# Swapping residues in an antibody Fv against a stress-response A/B barrel protein

The target was a stress-response A/B barrel domain-containing protein from Umbelopsis, possibly a single domain of it.

Target sequence: MTVVHVVLVKFKAEVGEAMKQELCNKVVSLKDVIPGIIKASAGKNFSDRSKGFEWGWVFEHTSKKDLDDYAVHPAHQEFVKLLGNYRTDILAFDYEI

Starting Fv, numbered sequentially along each chain: VH: QVQLQQSGAELVRPGTSVKISCKASGYTSTLLEIGWVKQRPGHGLEWIGDIAVGFGATNYNEKFKGKATLTADTSSSTAYMQLSSLTSEDSAVYFCATDKDGEQYWGQGTTLTVSS VL: DIQMTQSSSSFSVSLGDRTTITCKASEDVNKKFAWFQQKPGNAPRLLISGVRYRQTGVPSRFSGSGSGKDYTLSITSLQTEDVATYYCQQYYELPDTFGGGTKLEIK

Structure prediction before any mutation:
């Protein structure tokens, strides 16, 4: 069963747009180093119903096991730590297709 | 390949300050983060703190607040750690380290000797 | 701060034998856990992070396991180059903290 992993973030007020884009490019690049990622995309929100969430990304993983392995993978953990310096809030939502 | 080059060994007197550098090469992103670790014989490894080189955000081990000050020069991809009010307890080897794409890279270490 | 305890400070092992090094965290670290190797005169080397994920170049004779508070590094078929001090680390909660180290020696 393919797993969809959706993440939404809010950034600190002082974080500029270029830095937000670079962070989103970084997270999408994990597809190139972590096994079991089918697709990855990130983008800026343009909706007014987002409850203040500014950017998000969507990953498709080949299985729940691959999502679990992704969560503990060093490259992902490196990114999570890095993101923590810039974000004020984060939301994750996972489902199977 | 990422490489971290640290400044050379220091021999200093108590009560002075020292500034240790860590220059990253092969790392072109503004997202570079440099962490610092202290090692004394018999005391193992202690995490001091880290700095986001391109943003200036820092995290400190509370034990080292007031002792260590982390700064960076984004244009040269160089992180600095200043150690102040030096005592013999500060004599140690200090390492910098960074992560890239799930791999970890370490500087060669900088030996600080605080001697009267 | 989360305390990391390695119960043995050193022990001797014969070449080719299996050995294990254990580490206990004072709190559940939710698999945010790593093992380092350090030889005299060198920087620490990350061997395994995320409990079981070997860094590039780390031989498969090294493996990690554990959950919650209790973690283990296993070394099978011990080689002379495995003589080193081994440190555990948690990175679940700041400050990151290390165990006191376990020195591995050859009989």
């Amino acid at each position: 069963m393919t797993v969809v992993h959706v993440v939404l973030v809010k950034f600190k007020a002082e974080v500029g747009e270029a830095m937000k884009q670079e962070l989103c490019n970084k997270v999408v690049s994990l597809k190139d180093v972590i096994p079991g990622i089918i697709k990855a995309s990130a983008g800026k929100n343009f909706s007014d119903r987002s409850k203040g969430f500014e950017w998000g990304w969507v990953f498709e993983h080949t299985s729940k096991k691959d999502l679990d392995d992704y969560a503990v993978h060093p490259a992902h953990q490196e990114f999570v730590k890095l993101l923590g310096n810039y974000r004020t809030d984060i939301l994750a939502f996972d489902y199977e297709i | 390949q990422v490489q971290l080059q640290q400044s050379g060994a220091e021999l200093v007197r108590p009560g002075t300050s020292v500034k240790i550098s860590c220059k990253a090469s092969g790392y072109t992103s503004t997202l570079l983060e440099i962490g610092w670790v202290k090692q004394r014989p018999g005391h193992g490894l202690e995490w001091i703190g880290d700095i986001a080189v391109g943003f200036g955000a820092t995290n400190y081990n509370e034990k080292f607040k007031g002792k260590a000050t982390l700064t960076a020069d984004t244009s040269s991809s160089t992180a600095y750690m200043q150690l102040s009010s030096l005592t013999s307890e500060d004599s140690a080897v200090y390492f910098c380290a960074t992560d890239k794409d799930g791999e970890q890279y370490w500087g060669q270490g900088t030996t600080l000797t605080v001697s009267s | 701060d989360i305390q990391m305890t390695q119960s043995s400070s050193s022990f001797s092992v014969s070449l080719g034998d299996r050995t294990t090094i254990t580490c206990k965290a004072s709190e559940d670290v939710n698999k945010k856990f790593a093992w380092f190797q350090q030889k005299p005169g060198n920087a620490p080397r990350l061997l395994i992070s995320g409990v079981r994920y070997r860094q590039t170049g780390v031989p498969s004779r090294f493996s990690g396991s554990g959950s919650g508070k209790d973690y283990t590094l296993s070394i099978t078929s011990l080689q002379t180059e495995d003589v080193a001090t081994y440190y555990c680390q948690q990175y679940y909660e700041l400050p990151d903290t290390f165990g006191g180290g376990t020195k591995l020696e050859i009989k």

All structures and binding effects here were predicted by a model, not measured in a lab.

## Round 1: VH D101R

D101 in CDR-H3 used its backbone to hydrogen-bond to target E78. Swapping it for arginine was predicted to weaken binding severely.

The model could not place the variant reliably, so its contacts were unknown. A long, positive side chain may have been unwelcome near target K26. The starting design stayed.

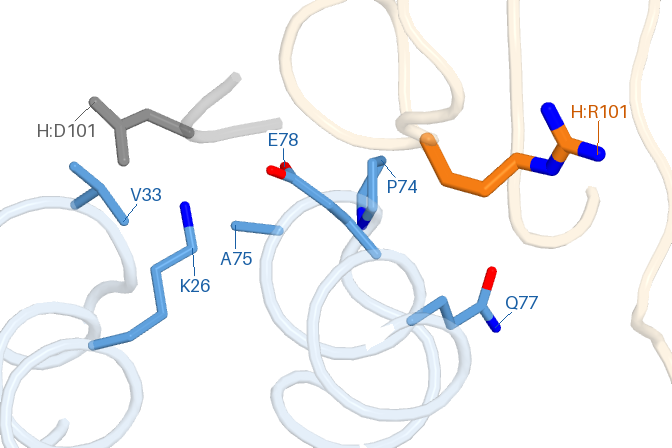
VH D101R overlaid on the earlier pose near target K26, V33 and E78, with the old side chain gray, the new one orange and target residues blue. Dashes in these pictures mark polar contacts in a single prediction; the text goes by what most predictions agree on, which may be fewer bonds.

## Round 2: VH G102S

Neighbouring G102 also made a backbone hydrogen bond to target E78. With serine there, predicted affinity was essentially unchanged.

S102 kept that bond and added contact with target A75. There seemed to be room for a small side chain but little to gain from it, and the swap was not kept.

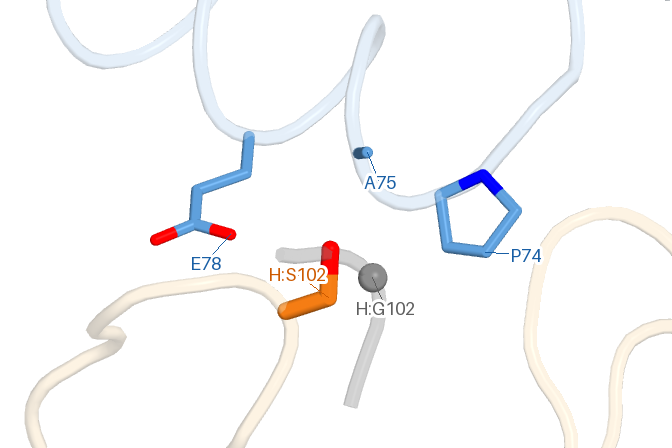
VH G102S with target P74, A75 and E78.

## Round 3: VL Y91F/L94Q

Both positions lie in CDR-L3. Y91 rested against target Q77 and hydrogen-bonded to it, while L94 had no consistent contact. The pair was superior by the score and became the best design so far.

F91 still lay against Q77 without the hydrogen bond, and Q94 made no lasting contact either. The ring may have mattered more than its hydroxyl, but these contacts did not explain the gain, and neither swap could be credited alone.

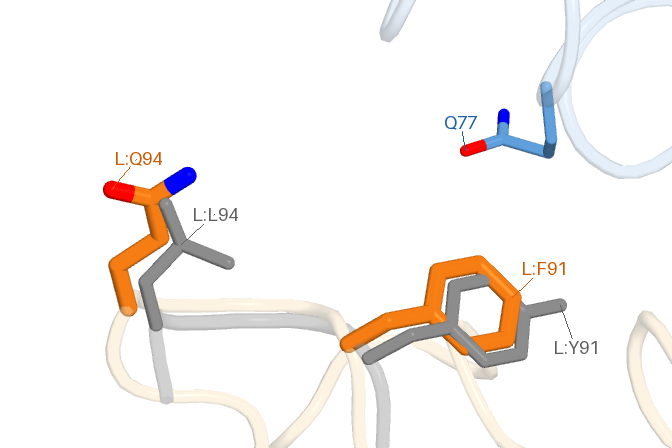
VL Y91F/L94Q with target Q77.

## Round 4: VH T30I/L31M

In CDR-H1, T30 hydrogen-bonded to target E22 through both backbone and side chain. L31 nestled among target E22, L23, K26, L82 and Y86. Predicted affinity decreased with the double swap, and it was dropped.

I30 touched target M19 and E22 but made neither hydrogen bond. M31 kept most of the leucine's contacts, missing Y86, and VH N59 lost its bond to target N85. Isoleucine has no hydroxyl to offer E22, a plausible cost, although the methionine could have contributed too.

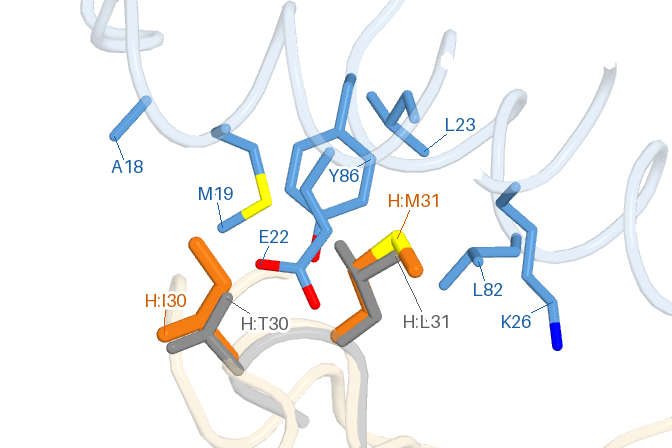
VH T30I/L31M with target residues including M19, E22, L23, K26, L82 and Y86.

## Round 5: VH D99E

D99 in CDR-H3 sat against target E78. Lengthening it to glutamate left the design about level by the score.

E99 kept the contact but brought its negative charge close to that of E78. Elsewhere, VL K31 picked up target V72. Repulsion and added contact may have cancelled out, and aspartate stayed.

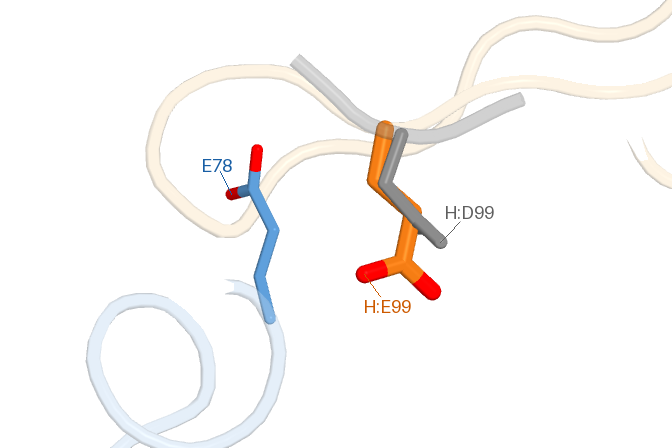
VH D99E beside target E78.

## Round 6: VH E33L

E33 in CDR-H1 hydrogen-bonded to target N85. Leucine in its place was predicted to strengthen binding, giving a new best design so far.

L33 settled against target K81 and L82, and VL K32 gained contact with target V72. The gain came despite losing the N85 bond, the VH T30 backbone bond to target E22, and a salt bridge that had formed between VH D101 and target K26. Leucine probably suited L82 and the hydrocarbon stem of K81 better than a carboxylate, which is costly to strip of water.

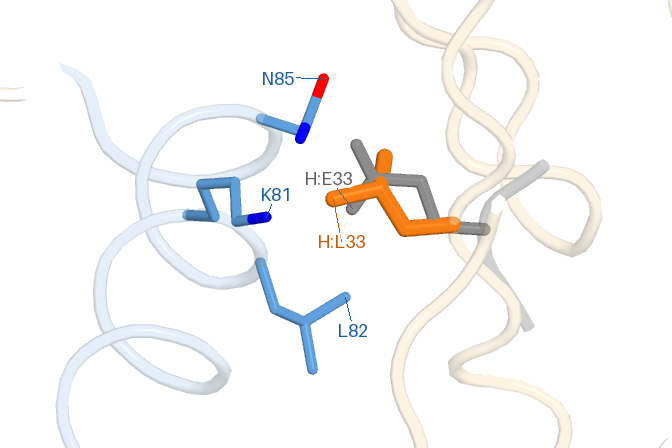
VH E33L with target K81, L82 and N85.

## Round 7: VH F55R

The F55 ring in CDR-H2 lay across target E14, V15 and Y86. Predicted affinity was lower with arginine, so phenylalanine remained.

R55 reached only Y86 and formed no salt bridge with E14, although VH D101 regained its bridge to target K26. This patch apparently preferred a flat, nonpolar surface to a flexible charged chain.

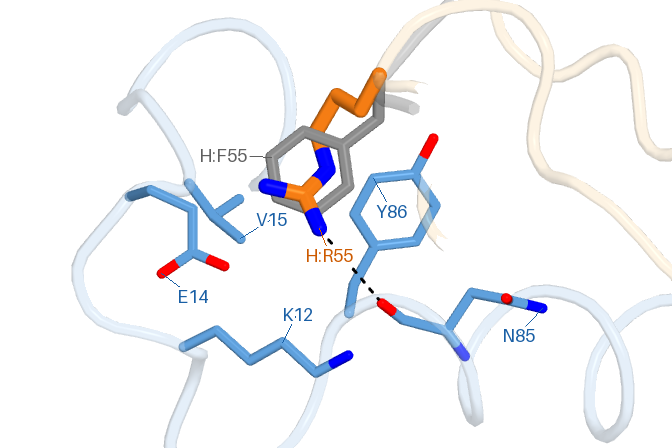
VH F55R with target K12, E14, V15, N85 and Y86.

## Round 8: VL Q55P

Q55 in CDR-L2 only grazed target P74. The proline variant was inferior by the score and was set aside.

P55 had no persistent contact, and VH G102 lost its backbone bond to target E78. Proline restricts the backbone, so it may have disturbed the way this loop supported nearby CDR-H3.

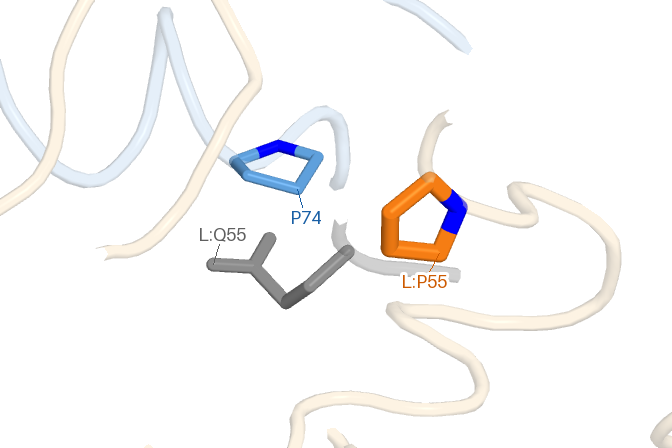
VL Q55P near target P74.

## Round 9: VH L31Y with VL F91Y

VH L31 contacted target E22, L23, K26 and L82, while VL F91, here returned to its original tyrosine, leaned on target Q77. Together the swaps were predicted to weaken binding, and neither was carried forward.

Y31 hydrogen-bonded to the backbone and side chain of E22 but lost L23. Y91 touched Q77 without recovering its old hydrogen bond. VH T30 also lost a bond to E22, and VL S49 came away from target P74. The larger ring at VH 31 may have fitted poorly, though the two effects could not be separated.

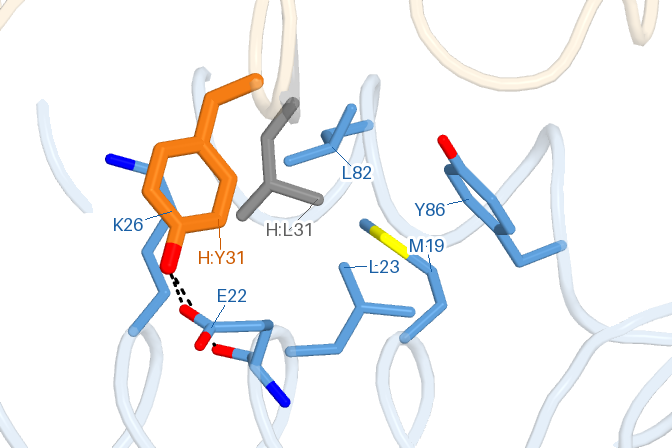
VH L31Y with target M19, E22, L23, K26, L82 and Y86.

## Round 10: VL K32Y

K32 in CDR-L1 was touching target V72. With tyrosine, predicted affinity increased, and this became the best design so far.

Y32 lay against target Q77, while VL K31 took over at V72. VH L31 gained target Y86 and VH F55 gained target M19, though VH A57 lost target N85. A rigid ring probably gave the flat amide of Q77 a better surface than a mobile lysine could.

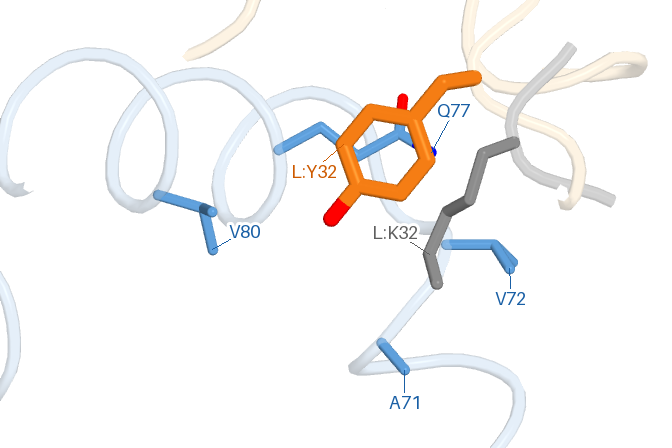
VL K32Y with target A71, V72, Q77 and V80.

## Round 11: VL Y53R

Y53 in CDR-L2 covered target V72, H73 and P74. Arginine proved inferior by the score, and the tyrosine was retained.

R53 kept H73 and P74 but lost V72, and it made no salt bridge with nearby target D69. Contacts shifted elsewhere too: VL Y32 reached V72, while VH S29 lost its hydrogen bond to target E22. Aromatic rings pair well with proline and valine, which likely favored tyrosine here.

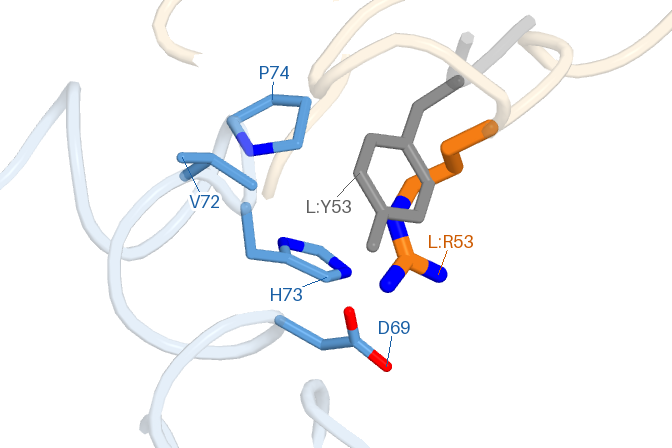
VL Y53R with target D69, V72, H73 and P74.

## Round 12: VH Q104G

Q104 in CDR-H3 had no regular contact with the target. Predicted affinity was higher with glycine, and the variant took over as the best design so far.

G104 made no regular contact either. VH D101 gained target V33 and VH A57 regained target N85, while VH L31 lost target Y86 and VH F55 lost target K12 and M19. These trades did not clearly explain the gain. Glycine may have let the loop settle differently.

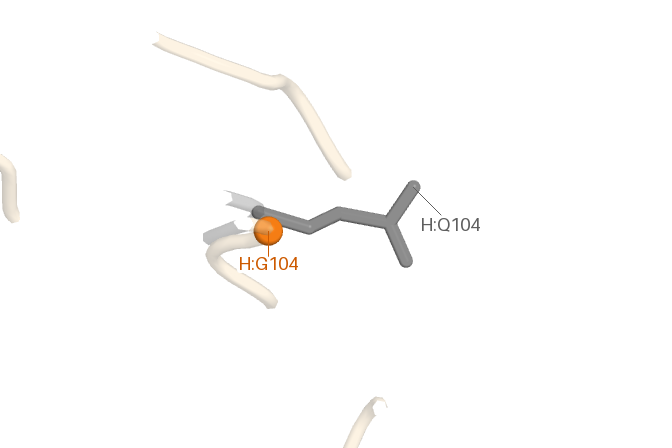
VH Q104G, with no target residue close enough to be drawn.

## Round 13: VH L31K

L31 still sat among target E22, L23, K26 and L82. Predicted affinity fell sharply when it became lysine, and the swap was discarded.

K31 touched only E22, and VH S29 and T30 lost their hydrogen bonds to that residue. A charge was probably a poor match for L23 and L82, particularly beside the positive K26, and its neighbours in the loop seemed to suffer with it.

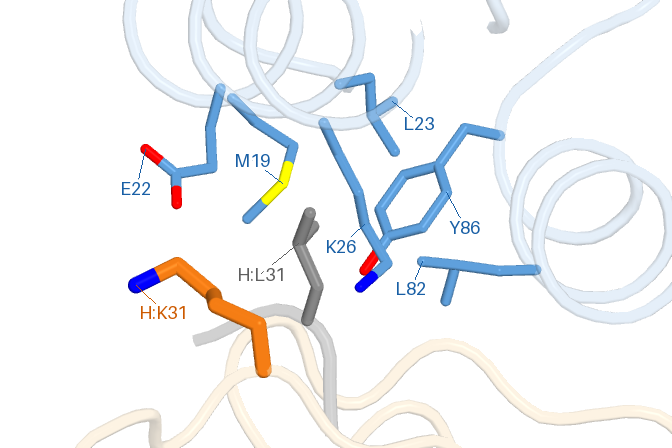
VH L31K with target M19, E22, L23, K26, L82 and Y86.

## Round 14: VH L33T with VL S49D

VH L33 pressed against target K81 and L82, and the framework residue VL S49 touched target P74. The combination was far inferior by the score and was not adopted.

T33 merely brushed target L82 and N85. D49 kept P74 but put a negative charge near target E78. VH D101 also lost target V33, and VL Y53 lost a hydrogen bond to the backbone of target D69. Reduced nonpolar contact and charge repulsion were both plausible causes, in unknown proportions.

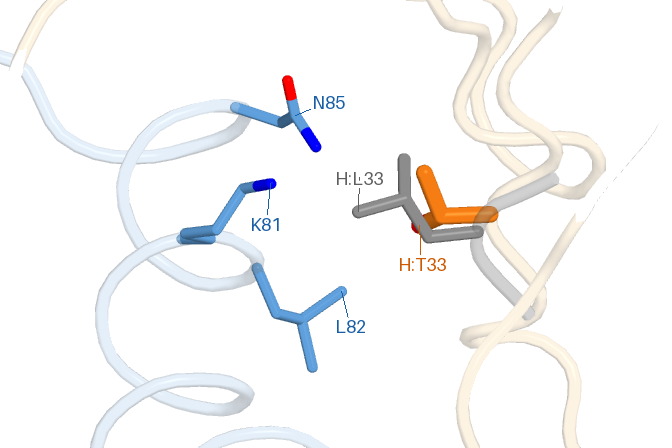
VH L33T with target K81, L82 and N85.

## Round 15: VH L31N

This swap replaced the leucine lying against target E22, L23, K26 and L82 with a polar residue of similar size. It was predicted to weaken binding greatly, so leucine stayed.

N31 only skimmed target E22, K26, L82 and Y86. The VH T30 backbone bond to E22 and the VH D101 salt bridge to K26 both disappeared. Taken with the methionine, tyrosine and lysine variants, this suggested that the site needed nonpolar character, and perhaps leucine's branched shape.

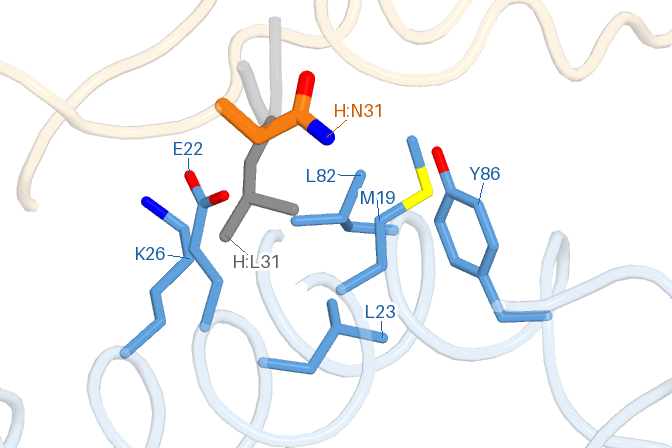
VH L31N with target M19, E22, L23, K26, L82 and Y86.

## What this target wants

The best design overall came from round 12 and carried VH E33L/Q104G and VL K32Y/Y91F/L94Q. It was far superior to the start by the score, with a confidently predicted interface.

Final sequence: VH: QVQLQQSGAELVRPGTSVKISCKASGYTSTLLLIGWVKQRPGHGLEWIGDIAVGFGATNYNEKFKGKATLTADTSSSTAYMQLSSLTSEDSAVYFCATDKDGEGYWGQGTTLTVSS VL: DIQMTQSSSSFSVSLGDRTTITCKASEDVNKYFAWFQQKPGNAPRLLISGVRYRQTGVPSRFSGSGSGKDYTLSITSLQTEDVATYYCQQFYEQPDTFGGGTKLEIK

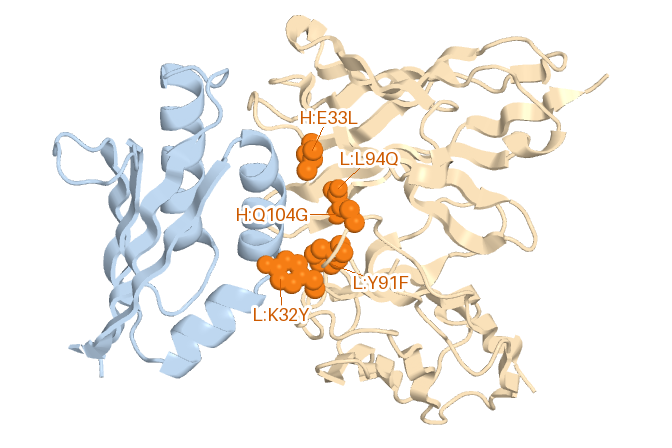
The final complex, with the target pale blue, the binder pale orange and side chains that differ from the start as orange spheres.

The predictions favored nonpolar side chains against the target's helices: leucine at VH 31 for target L23, K26 and L82, and leucine at VH 33 for target K81 and L82. They favored rings at VH 55 for target V15 and Y86, at VL 53 for target V72 to P74, and at VL 32 for target Q77, which VL F91 also touched. Glycine was preferred to glutamine at VH 104, for unclear reasons.

Polar contacts completed the modelled interface. VH S29 and T30 hydrogen-bonded to target E22, and VH N59 to target N85. Salt bridges joined VH D101 to target K26, VL R52 to target D69, and VL D96 to target K81.

The predictions argued against charged or polar residues at VH 31, arginine at VH 55, VH 101 or VL 53, and proline at VL 55. Less certainly, since these came from paired swaps, they discouraged removing the hydroxyl at VH 30, shrinking VH 33, or placing an acid at VL 49 near target E78.